# Shaping a nanobody for a hemerythrin-like protein

A tryptophan on one of the target's helices is the landmark of this binding site, with lysines, acidic residues and hydrophobic patches around it. The target is a hemerythrin-like domain-containing protein from Alphaproteobacteria, possibly just one domain of it, and the binder is a nanobody. All structures and outcomes here come from computation, with no affinity measured.

Target sequence: MDIYERIKKDHDDAREVMKKLKETTARAEKTRTELFTKFKLDMWAHHKVEEAVFYSYLRDDTKMSEDSYEALNEHHVANGLLEELDTFPVTSEEWGVKFGALSELIEHHMDEEEEDFFPKARKILSKEQADLIGDRFDARKKVVLAAIMPIDEDEVKAA

Starting nanobody: QVQLQESGGGLVQPGGSLRLSCAASGLTLSINVMSWYRQAPGKERELVATTLNVGNRTQYADSVKGRFTISRDNAKNTVSLQMNSLKPEDTAVYYCNLRLFLFSGDSNYWGQGTQVTVSS

Computed backbone of the complex, before any changes:
């Protein structure tokens, strides 16, 4: 799986969880808590890995330096809103409104990345480079998740 | 400010049981891992059991697997360690640990420890 397919897979998973979260009401406290906590872990891991293996590669000494910094800034904004939501009960009206706004920002970022960023990256990266970065994404994601909970060393060295 | 308070340590005979508890105050819904570590005299601190607040993911050291059970009450921000079939080699100071994984940076908190002594 090349880097574009790999990132899109995570984006599609995020879209599905965001859809489920938006369909909940304030009365669905248990469901919102479980889905939102899962969503935060998924986004936390995705952002760290994408920044480490994809944006960093394109940011340094390529035509995509400015595009990569813009993407990093969009991650920073989304991350800030995710952390701010931790200060509101999932049953509050404020949480629901803020999550709606956050979802729009994340969806916009993912859409622009897939529609604009990826085509530009394809002009710079060969097929072989994109495949290699995809493999690095998978390997890095295992390392990032292992830092949260200790797991078998063999799982984190597979790359 | 996050603070951790352990309880439940004590003296017990081999084969006995104890239940340790750790209450976290000031904790939010941040991604977090709560763990139990132990340190015996003259030994390095070791991980005993760990639990993530996402899903039902837990892990145990091989030396305690099948005898110890970590459980978590997210409503009370409490983690517990049920220790069964205790052996003299389980004698140690047991520490509660909390790791927060924030987008802005990680944080790490330790309790003061509670003594567990297994002897006849």
């Amino acid at each position: 799986m090349d880097i574009y397919e790999r990132i899109k897979k995570d984006h599609d998973d995020a879209r599905e969880v965001m859809k489920k979260l938006k369909e909940t009401t304030a009365r669905a406290e248990k469901t919102r808590t479980e889905l939102f906590t899962k969503f935060k872990l998924d986004m936390w891991a995705h952002h760290k890995v994408e920044e480490a293996v994809f944006y960093s590669y394109l940011r340094d000494d390529t035509k995509m330096s400015e595009d990569s910094y813009e993407a990093l800034n969009e991650h920073h904004v989304a991350n800030g809103l995710l952390e701010e939501l931790d200060t509101f009960p999932v049953t509050s009206e404020e949480w629901g409104v803020k999550f709606g706004a956050l979802s729009e920002l994340i969806e916009h970022h993912m859409d622009e990345e897939e529609e604009d960023f990826f085509p530009k990256a394809r002009k710079i990266l060969s097929k072989e480079q994109a495949d290699l970065i995809g493999d690095r994404f998978d390997a890095r994601k295992k390392v990032v998740l292992a830092a949260i909970m200790p797991i078998d060393e063999d799982e984190v060295k597979a790359a | 400010q996050v603070q951790l308070q352990e309880s439940g340590g004590g003296l017990v005979q081999p084969g006995g049981s104890l239940r340790l508890s750790c209450a976290a105050s000031g904790l939010t819904l941040s991604i977090n891992v709560m763990s139990w570590y132990r340190q015996a005299p003259g030994k390095e601190r070791e991980l005993v059991a760990t639990t993530l607040n996402v899903g039902n993911r837990t892990q145990y050291a091989d030396s305690v697997k099948g005898r110890f059970t970590i459980s978590r009450d997210n409503a009370k921000n409490t983690v517990s360690l049920q220790m069964n079939s205790l052996k003299p080699e389980d004698t140690a100071v047991y520490y509660c640990n909390l790791r927060l994984f924030l987008f802005s940076g990680d944080s790490n908190y330790w309790g003061q420890g509670t003594q567990v002594t297994v002897s006849s």

Numbering runs sequentially along each chain, without an antibody scheme. Substituted residues belong to the nanobody, and the partners they touch belong to the target. Each step is made on, and compared with, the current lead, initially the starting nanobody.

## Step 1: Q59V/F101V/F103H

In CDR2, Gln59 touches the target's Met149 and Ile151. In CDR3, Phe101 meets Trp44 and Ile148, while Phe103 lies against Met43, Trp44, Asn79, Leu82 and Glu83. How do two valines and a histidine compare?

Prediction: The variant binds more weakly in the model and has no reliable placement. Shrinking both phenylalanines may remove useful hydrophobic surface.

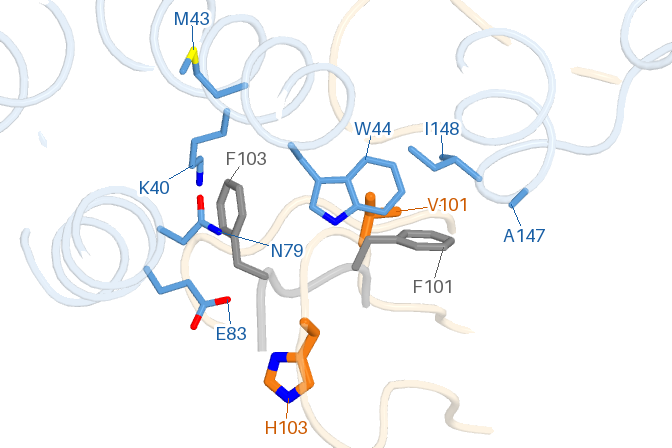
F101V and F103H laid onto the earlier pose near Trp44, Glu83 and Ile148, with old side chains gray, new ones orange and target residues blue. Dashes in these pictures mark polar contacts in a single prediction; the text goes by what most predictions agree on, which may be fewer bonds.

## Step 2: V54S/L102I

Val54 of CDR2 rests against the target's Thr37, Lys38 and Leu41, while Leu102 of CDR3 grazes Trp44 and Glu83. What do serine and isoleucine do here?

Prediction: The modelled interaction gets weaker, and its geometry is uncertain. Serine may cover Leu41 less well than valine.

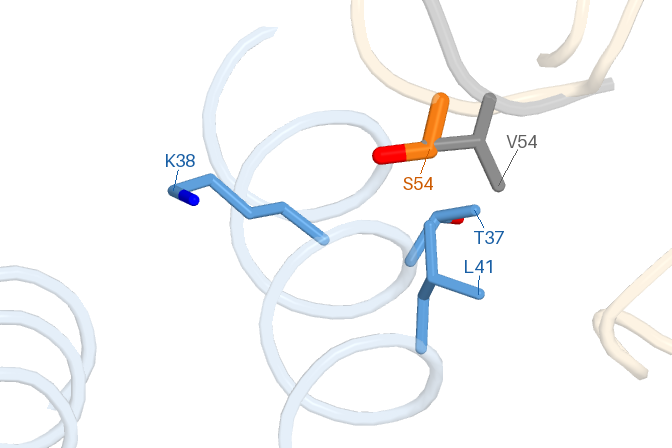
V54S beside target Thr37, Lys38 and Leu41.

## Step 3: S30R/V54I/L102F

Ser30 of CDR1 hydrogen-bonds to the target's Asp86, Val54 touches the Leu41 patch, and Leu102 skims Trp44. What happens when all three grow?

Prediction: Predicted binding is reduced. Crowding is possible, but no dependable structure emerges to show it.

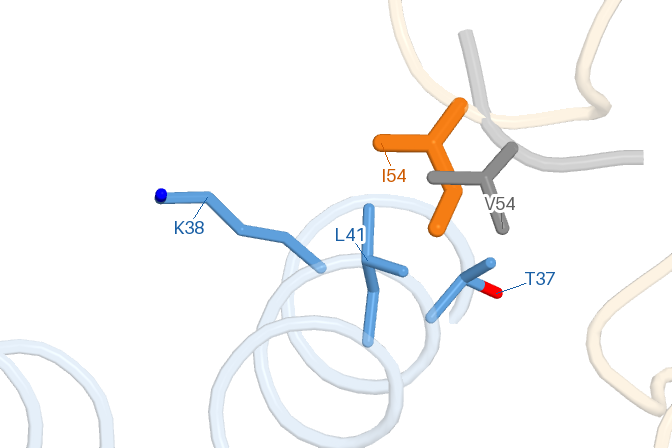
V54I beside target Thr37, Lys38 and Leu41.

## Step 4: T28G/L29Y

In CDR1, Thr28 touches the target's Asp86. Leu29 contacts Thr33, and its backbone bonds to Lys40. How does a glycine-tyrosine pair fare?

Prediction: This design is predicted to bind much more tightly and becomes the current lead. Tyr29 keeps leucine's contacts, adds Phe36, Asp86, Pro89 and Val90, and hydrogen-bonds to the Val90 backbone. Its ring probably fills a hydrophobic recess while the hydroxyl anchors it. Gly28 hardly reaches Asp86 but may help the loop bend.

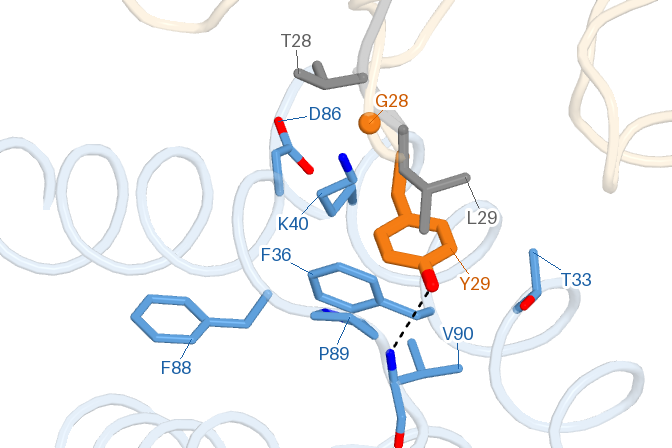
T28G and L29Y near target Thr33, Phe36, Asp86, Pro89 and Val90.

## Step 5: I31V/F101W

Ile31 of CDR1 touches the target's Lys40, Leu41 and Trp44, and Phe101 spans Trp44 and Ile148. What if one shrinks and the other grows?

Prediction: The modelled interaction gets much weaker. Val31 touches Thr37 and Leu41 but loses Lys40 and Trp44, while Trp101 finds no new partners. The nanobody's Ser30 and Arg99 lose hydrogen bonds to Asp86 and Ile148 respectively, suggesting a disturbed fit.

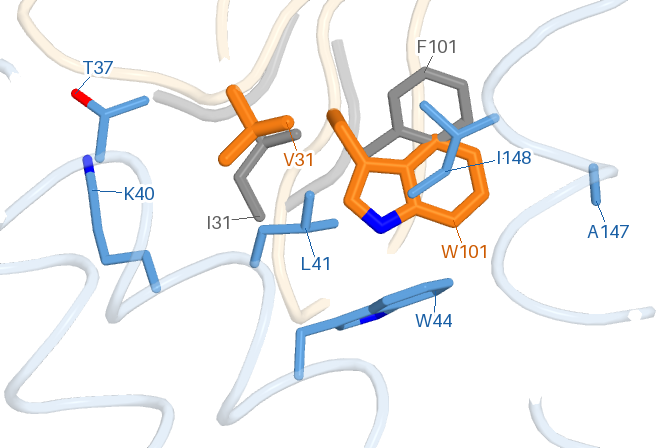
I31V and F101W around target Leu41, Trp44 and Ile148.

## Step 6: R57I/R99S

Arg57 of CDR2 touches the target's Met149, and Arg99 of CDR3 hydrogen-bonds to the backbone of Ala147 and Ile148. What follows from replacing both arginines?

Prediction: Predicted binding is sharply reduced, with no trustworthy arrangement. Serine is probably too short to make Arg99's bonds.

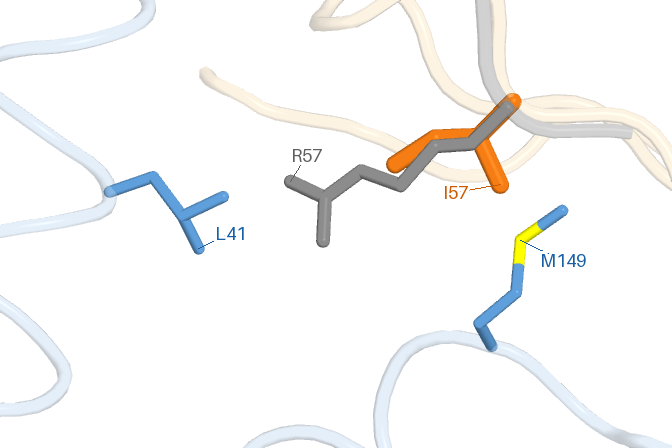
R57I laid onto the earlier pose near target Leu41 and Met149.

## Step 7: L102Y/F103Y

Leu102 only brushes the target, while Phe103 sits among Met43, Trp44, Asn79, Leu82 and Glu83. How do two tyrosines compare?

Prediction: The pair is predicted to bind more tightly and joins the current lead. Tyr102 touches Glu83, and its backbone bonds to Trp44. Tyr103 now lies against Glu51, His75, His76 and Asn79, hydrogen-bonding to Glu51 and His76 and, through its backbone, to Lys48 and Glu83. Reaching this polar patch plausibly outweighs the hydrogen bonds lost by the nanobody's Tyr29 and Ser104.

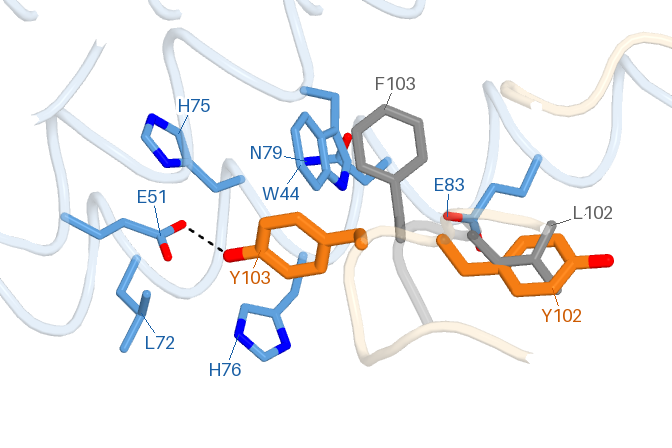
L102Y and F103Y near target Trp44, Glu51, His75, His76 and Glu83.

## Step 8: Y29F/Y103L

Tyr29 hydrogen-bonds to the target's Val90 backbone, and Tyr103 to Glu51 and His76. How do purely nonpolar side chains perform?

Prediction: Far weaker binding is predicted, and the nanobody's position is unresolved. Both hydroxyls and one ring are gone, so two anchors may fail together.

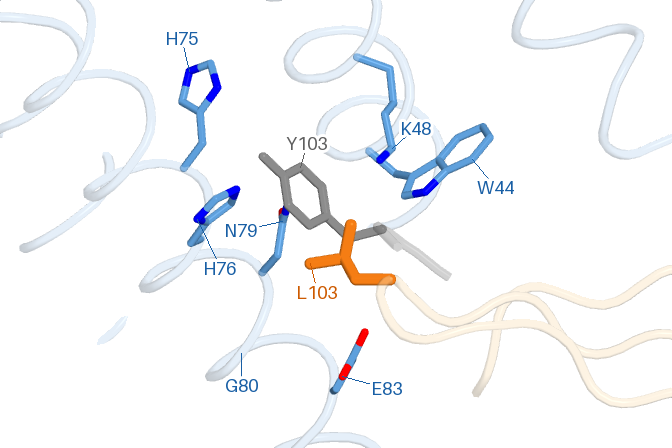
Y103L near target Trp44, His75, His76 and Asn79.

## Step 9: S30E/S35A/V54D

Ser30 bonds to the target's Asp86, Ser35 of CDR1 has no steady partner, and Val54 touches Thr37, Lys38 and Leu41. What do two acids and an alanine bring?

Prediction: Predicted binding falls steeply, without a credible pose. Glu30 may repel Asp86, and Asp54 may suit Leu41 poorly despite the nearby lysine.

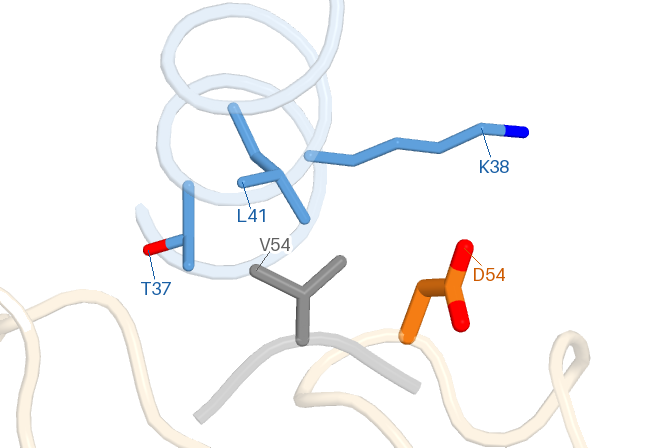
V54D beside target Thr37, Lys38 and Leu41.

## Step 10: L52E/F101M

Leu52 of CDR2 contacts the target's Met149, and Phe101 bridges Trp44 and Ile148. How do glutamate and methionine fit?

Prediction: The modelled interaction becomes much weaker and cannot be placed with certainty. A charge beside Met149 and a missing ring beside Trp44 could each be costly.

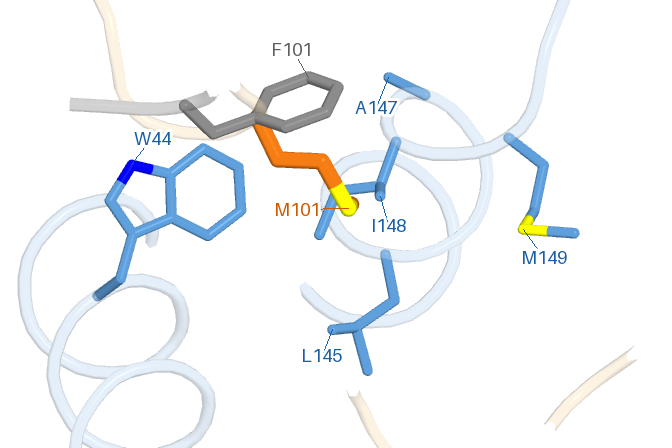
F101M laid onto the earlier pose near target Trp44 and Ile148.

## Step 11: L52Y/R99F

Leu52 touches the target's Met149, while Arg99 bonds to the backbone just before it. What do aromatic rings do here?

Prediction: The variant is predicted to bind far more weakly, with its placement in doubt. Phenylalanine cannot donate arginine's hydrogen bonds, and Tyr52 may also fit badly.

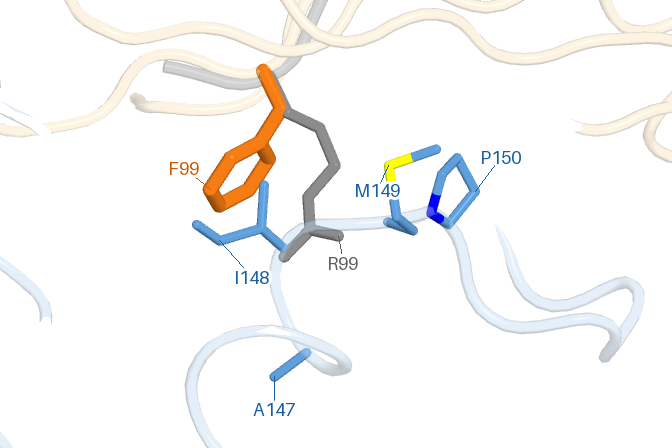
R99F laid onto the earlier pose near target Ala147, Ile148 and Met149.

## Step 12: S30R/N108S

Ser30 hydrogen-bonds to the target's acidic Asp86, and Asn108 of CDR3 has no lasting contact. How do arginine and serine compare?

Prediction: Predicted binding is reduced. Arg30 touches Asp86 without a hydrogen bond, and Ser108 stays unengaged. The nanobody's Tyr29 regains its Lys40 bond, but Phe101 loses Trp44 and Tyr103 loses both histidines, suggesting a looser CDR3.

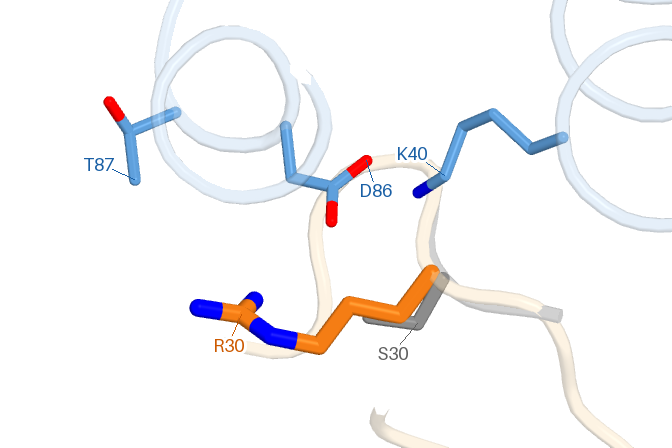
S30R near target Lys40, Asp86 and Thr87.

## Step 13: S30R/Y102D

Ser30 bonds to the target's Asp86, while Tyr102 touches Glu83 and bonds to Trp44 through its backbone. What if both become charged?

Prediction: The modelled interaction gets far weaker, leaving no firm structure. Arg30 also appears in the milder loss of step 12, so repulsion between Asp102 and Glu83 may account for the difference.

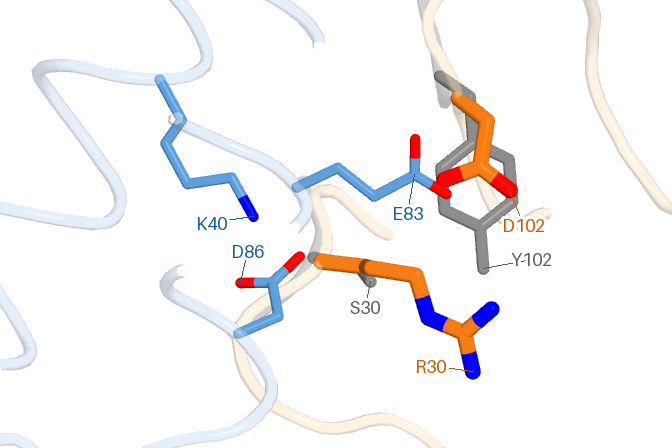
S30R and Y102D near target Lys40, Glu83 and Asp86.

## Step 14: S30Q/R57K/D106E

Ser30 bonds to the target's Asp86, Arg57 now only grazes Met149, and Asp106 of CDR3 has no steady partner. What comes of three charge-preserving substitutions?

Prediction: Predicted binding is improved, and all three enter the current lead. Gln30 rests against Asp86, Lys57 contacts Met149, and Glu106 remains free. The nanobody's Tyr29 gains a backbone-to-backbone bond with Asp86. CDR1 may sit better, though no single substitution can be credited.

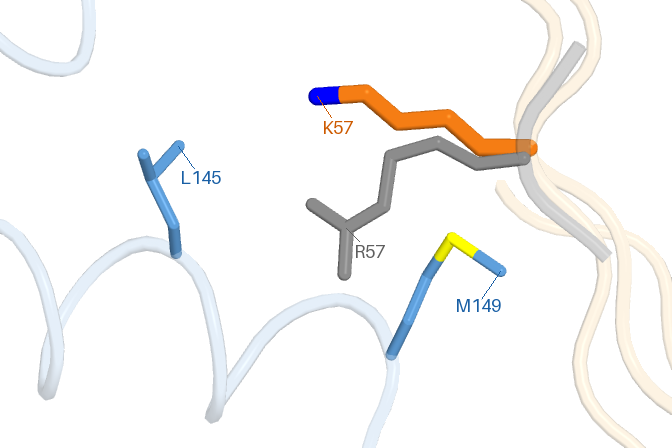
R57K near target Leu145 and Met149.

## Step 15: I31V/Y102I

Ile31 touches the target's Lys40, Leu41 and Trp44, and Tyr102 engages Trp44 and Glu83. How do smaller, branched side chains fare?

Prediction: Much weaker binding is predicted. Val31 again misses Trp44, and Ile102 keeps Glu83 but loses the backbone bond to Trp44. Letting go of the tryptophan at both positions is a likely cause.

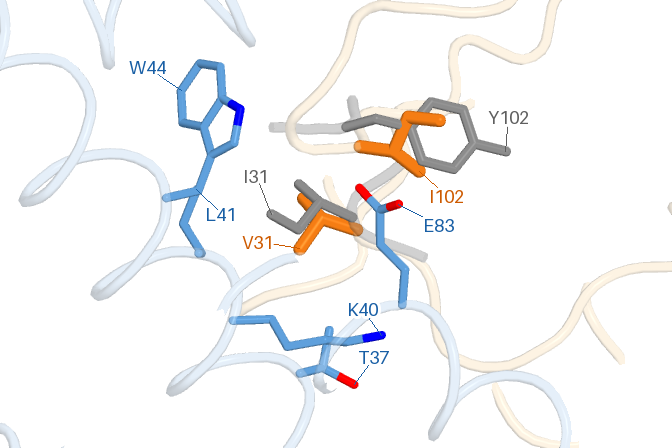
I31V and Y102I around target Leu41, Trp44 and Glu83.

## Step 16: L52W/Y103F

Leu52 touches the target's Met149, and Tyr103 hydrogen-bonds to Glu51 beside His75 and His76. What do tryptophan and phenylalanine change?

Prediction: Predicted binding is greatly reduced. The pose shifts, with Trp52 touching Pro150 and bonding to the Ile148 backbone, and the nanobody's framework Tyr37 reaching Ile151 and Val156. Phe103 returns to Met43, Trp44 and Leu82. The new contacts apparently cannot offset the shift and the loss of Glu51.

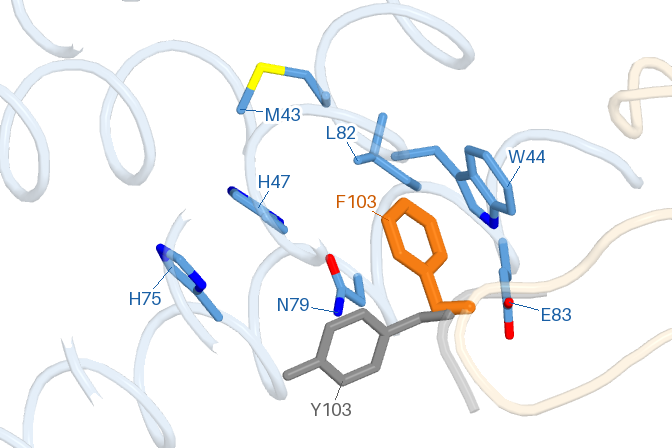
Y103F near target Met43, Trp44, His75 and Leu82.

## Step 17: Q30S/Y103F

Gln30 lies against the target's Asp86, and Tyr103 bonds to Glu51. What happens when both revert to their starting residues?

Prediction: The modelled interaction gets weaker. Ser30 only skims Lys40 and Asp86, and Phe103 leaves the polar patch for Met43, Trp44 and Leu82. The nanobody's Tyr29 trades its Asp86 backbone bond for one to Lys40, and Phe101 loses Trp44. Either reversion could be responsible.

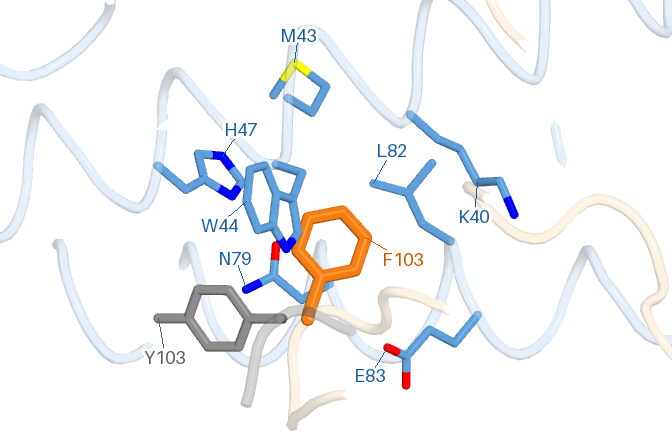
Y103F near target Met43, Trp44, Leu82 and Glu83.

## Step 18: Y102G/Y103F/S107P

In CDR3, Tyr102 touches the target's Glu83, Tyr103 bonds to Glu51, and Ser107 has no regular contact. How do glycine, phenylalanine and proline reshape things?

Prediction: This variant is predicted to bind much more weakly. Gly102 keeps the Trp44 backbone bond but loses Glu83, Phe103 again leaves Glu51, and Pro107 finds no partner. The nanobody's Ser104 gains bonds to Glu83, which seem insufficient to replace the tyrosines.

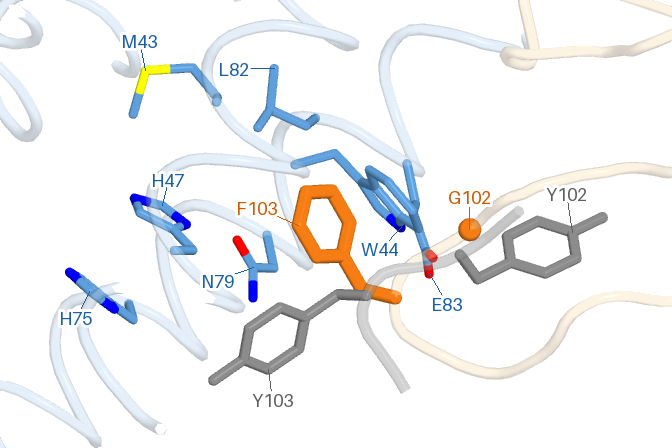
Y102G and Y103F near target Met43, Trp44, Leu82 and Glu83.

## What the predictions favor

The best design comes from step 14 and carries T28G/L29Y/S30Q/R57K/L102Y/F103Y/D106E. It is predicted to bind far more tightly than the start, with a confidently modelled interface.

Final nanobody: QVQLQESGGGLVQPGGSLRLSCAASGLGYQINVMSWYRQAPGKERELVATTLNVGNKTQYADSVKGRFTISRDNAKNTVSLQMNSLKPEDTAVYYCNLRLFYYSGESNYWGQGTQVTVSS

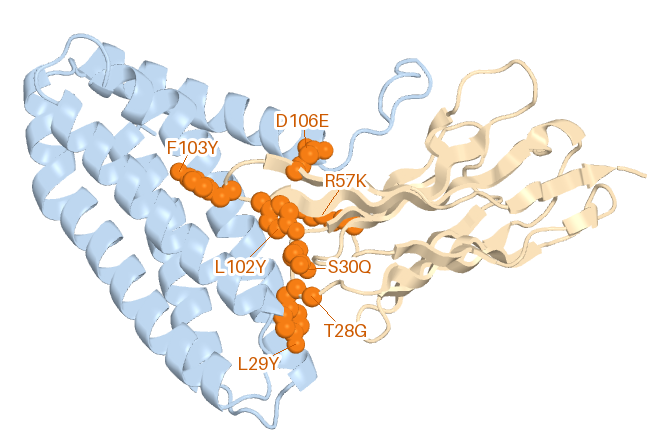
The final complex, with the target pale blue, the nanobody pale orange and side chains that differ from the start as orange spheres.

Because substitutions always come in groups, preferences at single positions are inferences. The predictions favor two tyrosine anchors, each pairing a ring with a hydrogen bond. The nanobody's Tyr29, flanked by Gly28 and Gln30, lies against the target's Phe36, Pro89 and Val90, and its Tyr103 reaches Glu51 and the neighboring histidines.

Between these anchors, the target's Trp44 appears best served by the nanobody's Ile31, Phe101 and Tyr102. Modest hydrophobic side chains suit the flanks, with Val54 against the target's Leu41 and Leu52 against Met149. Arg99 supplies a long hydrogen-bond donor for the backbone of target Ala147 and Ile148.

The predictions argue against shortening nanobody position 31, removing the hydroxyl at 103, or replacing Arg99 with a short or nonpolar residue. They also disfavor bulky rings at 52, arginine at 30, and acids facing the target's Glu83, Asp86 or hydrophobic patches.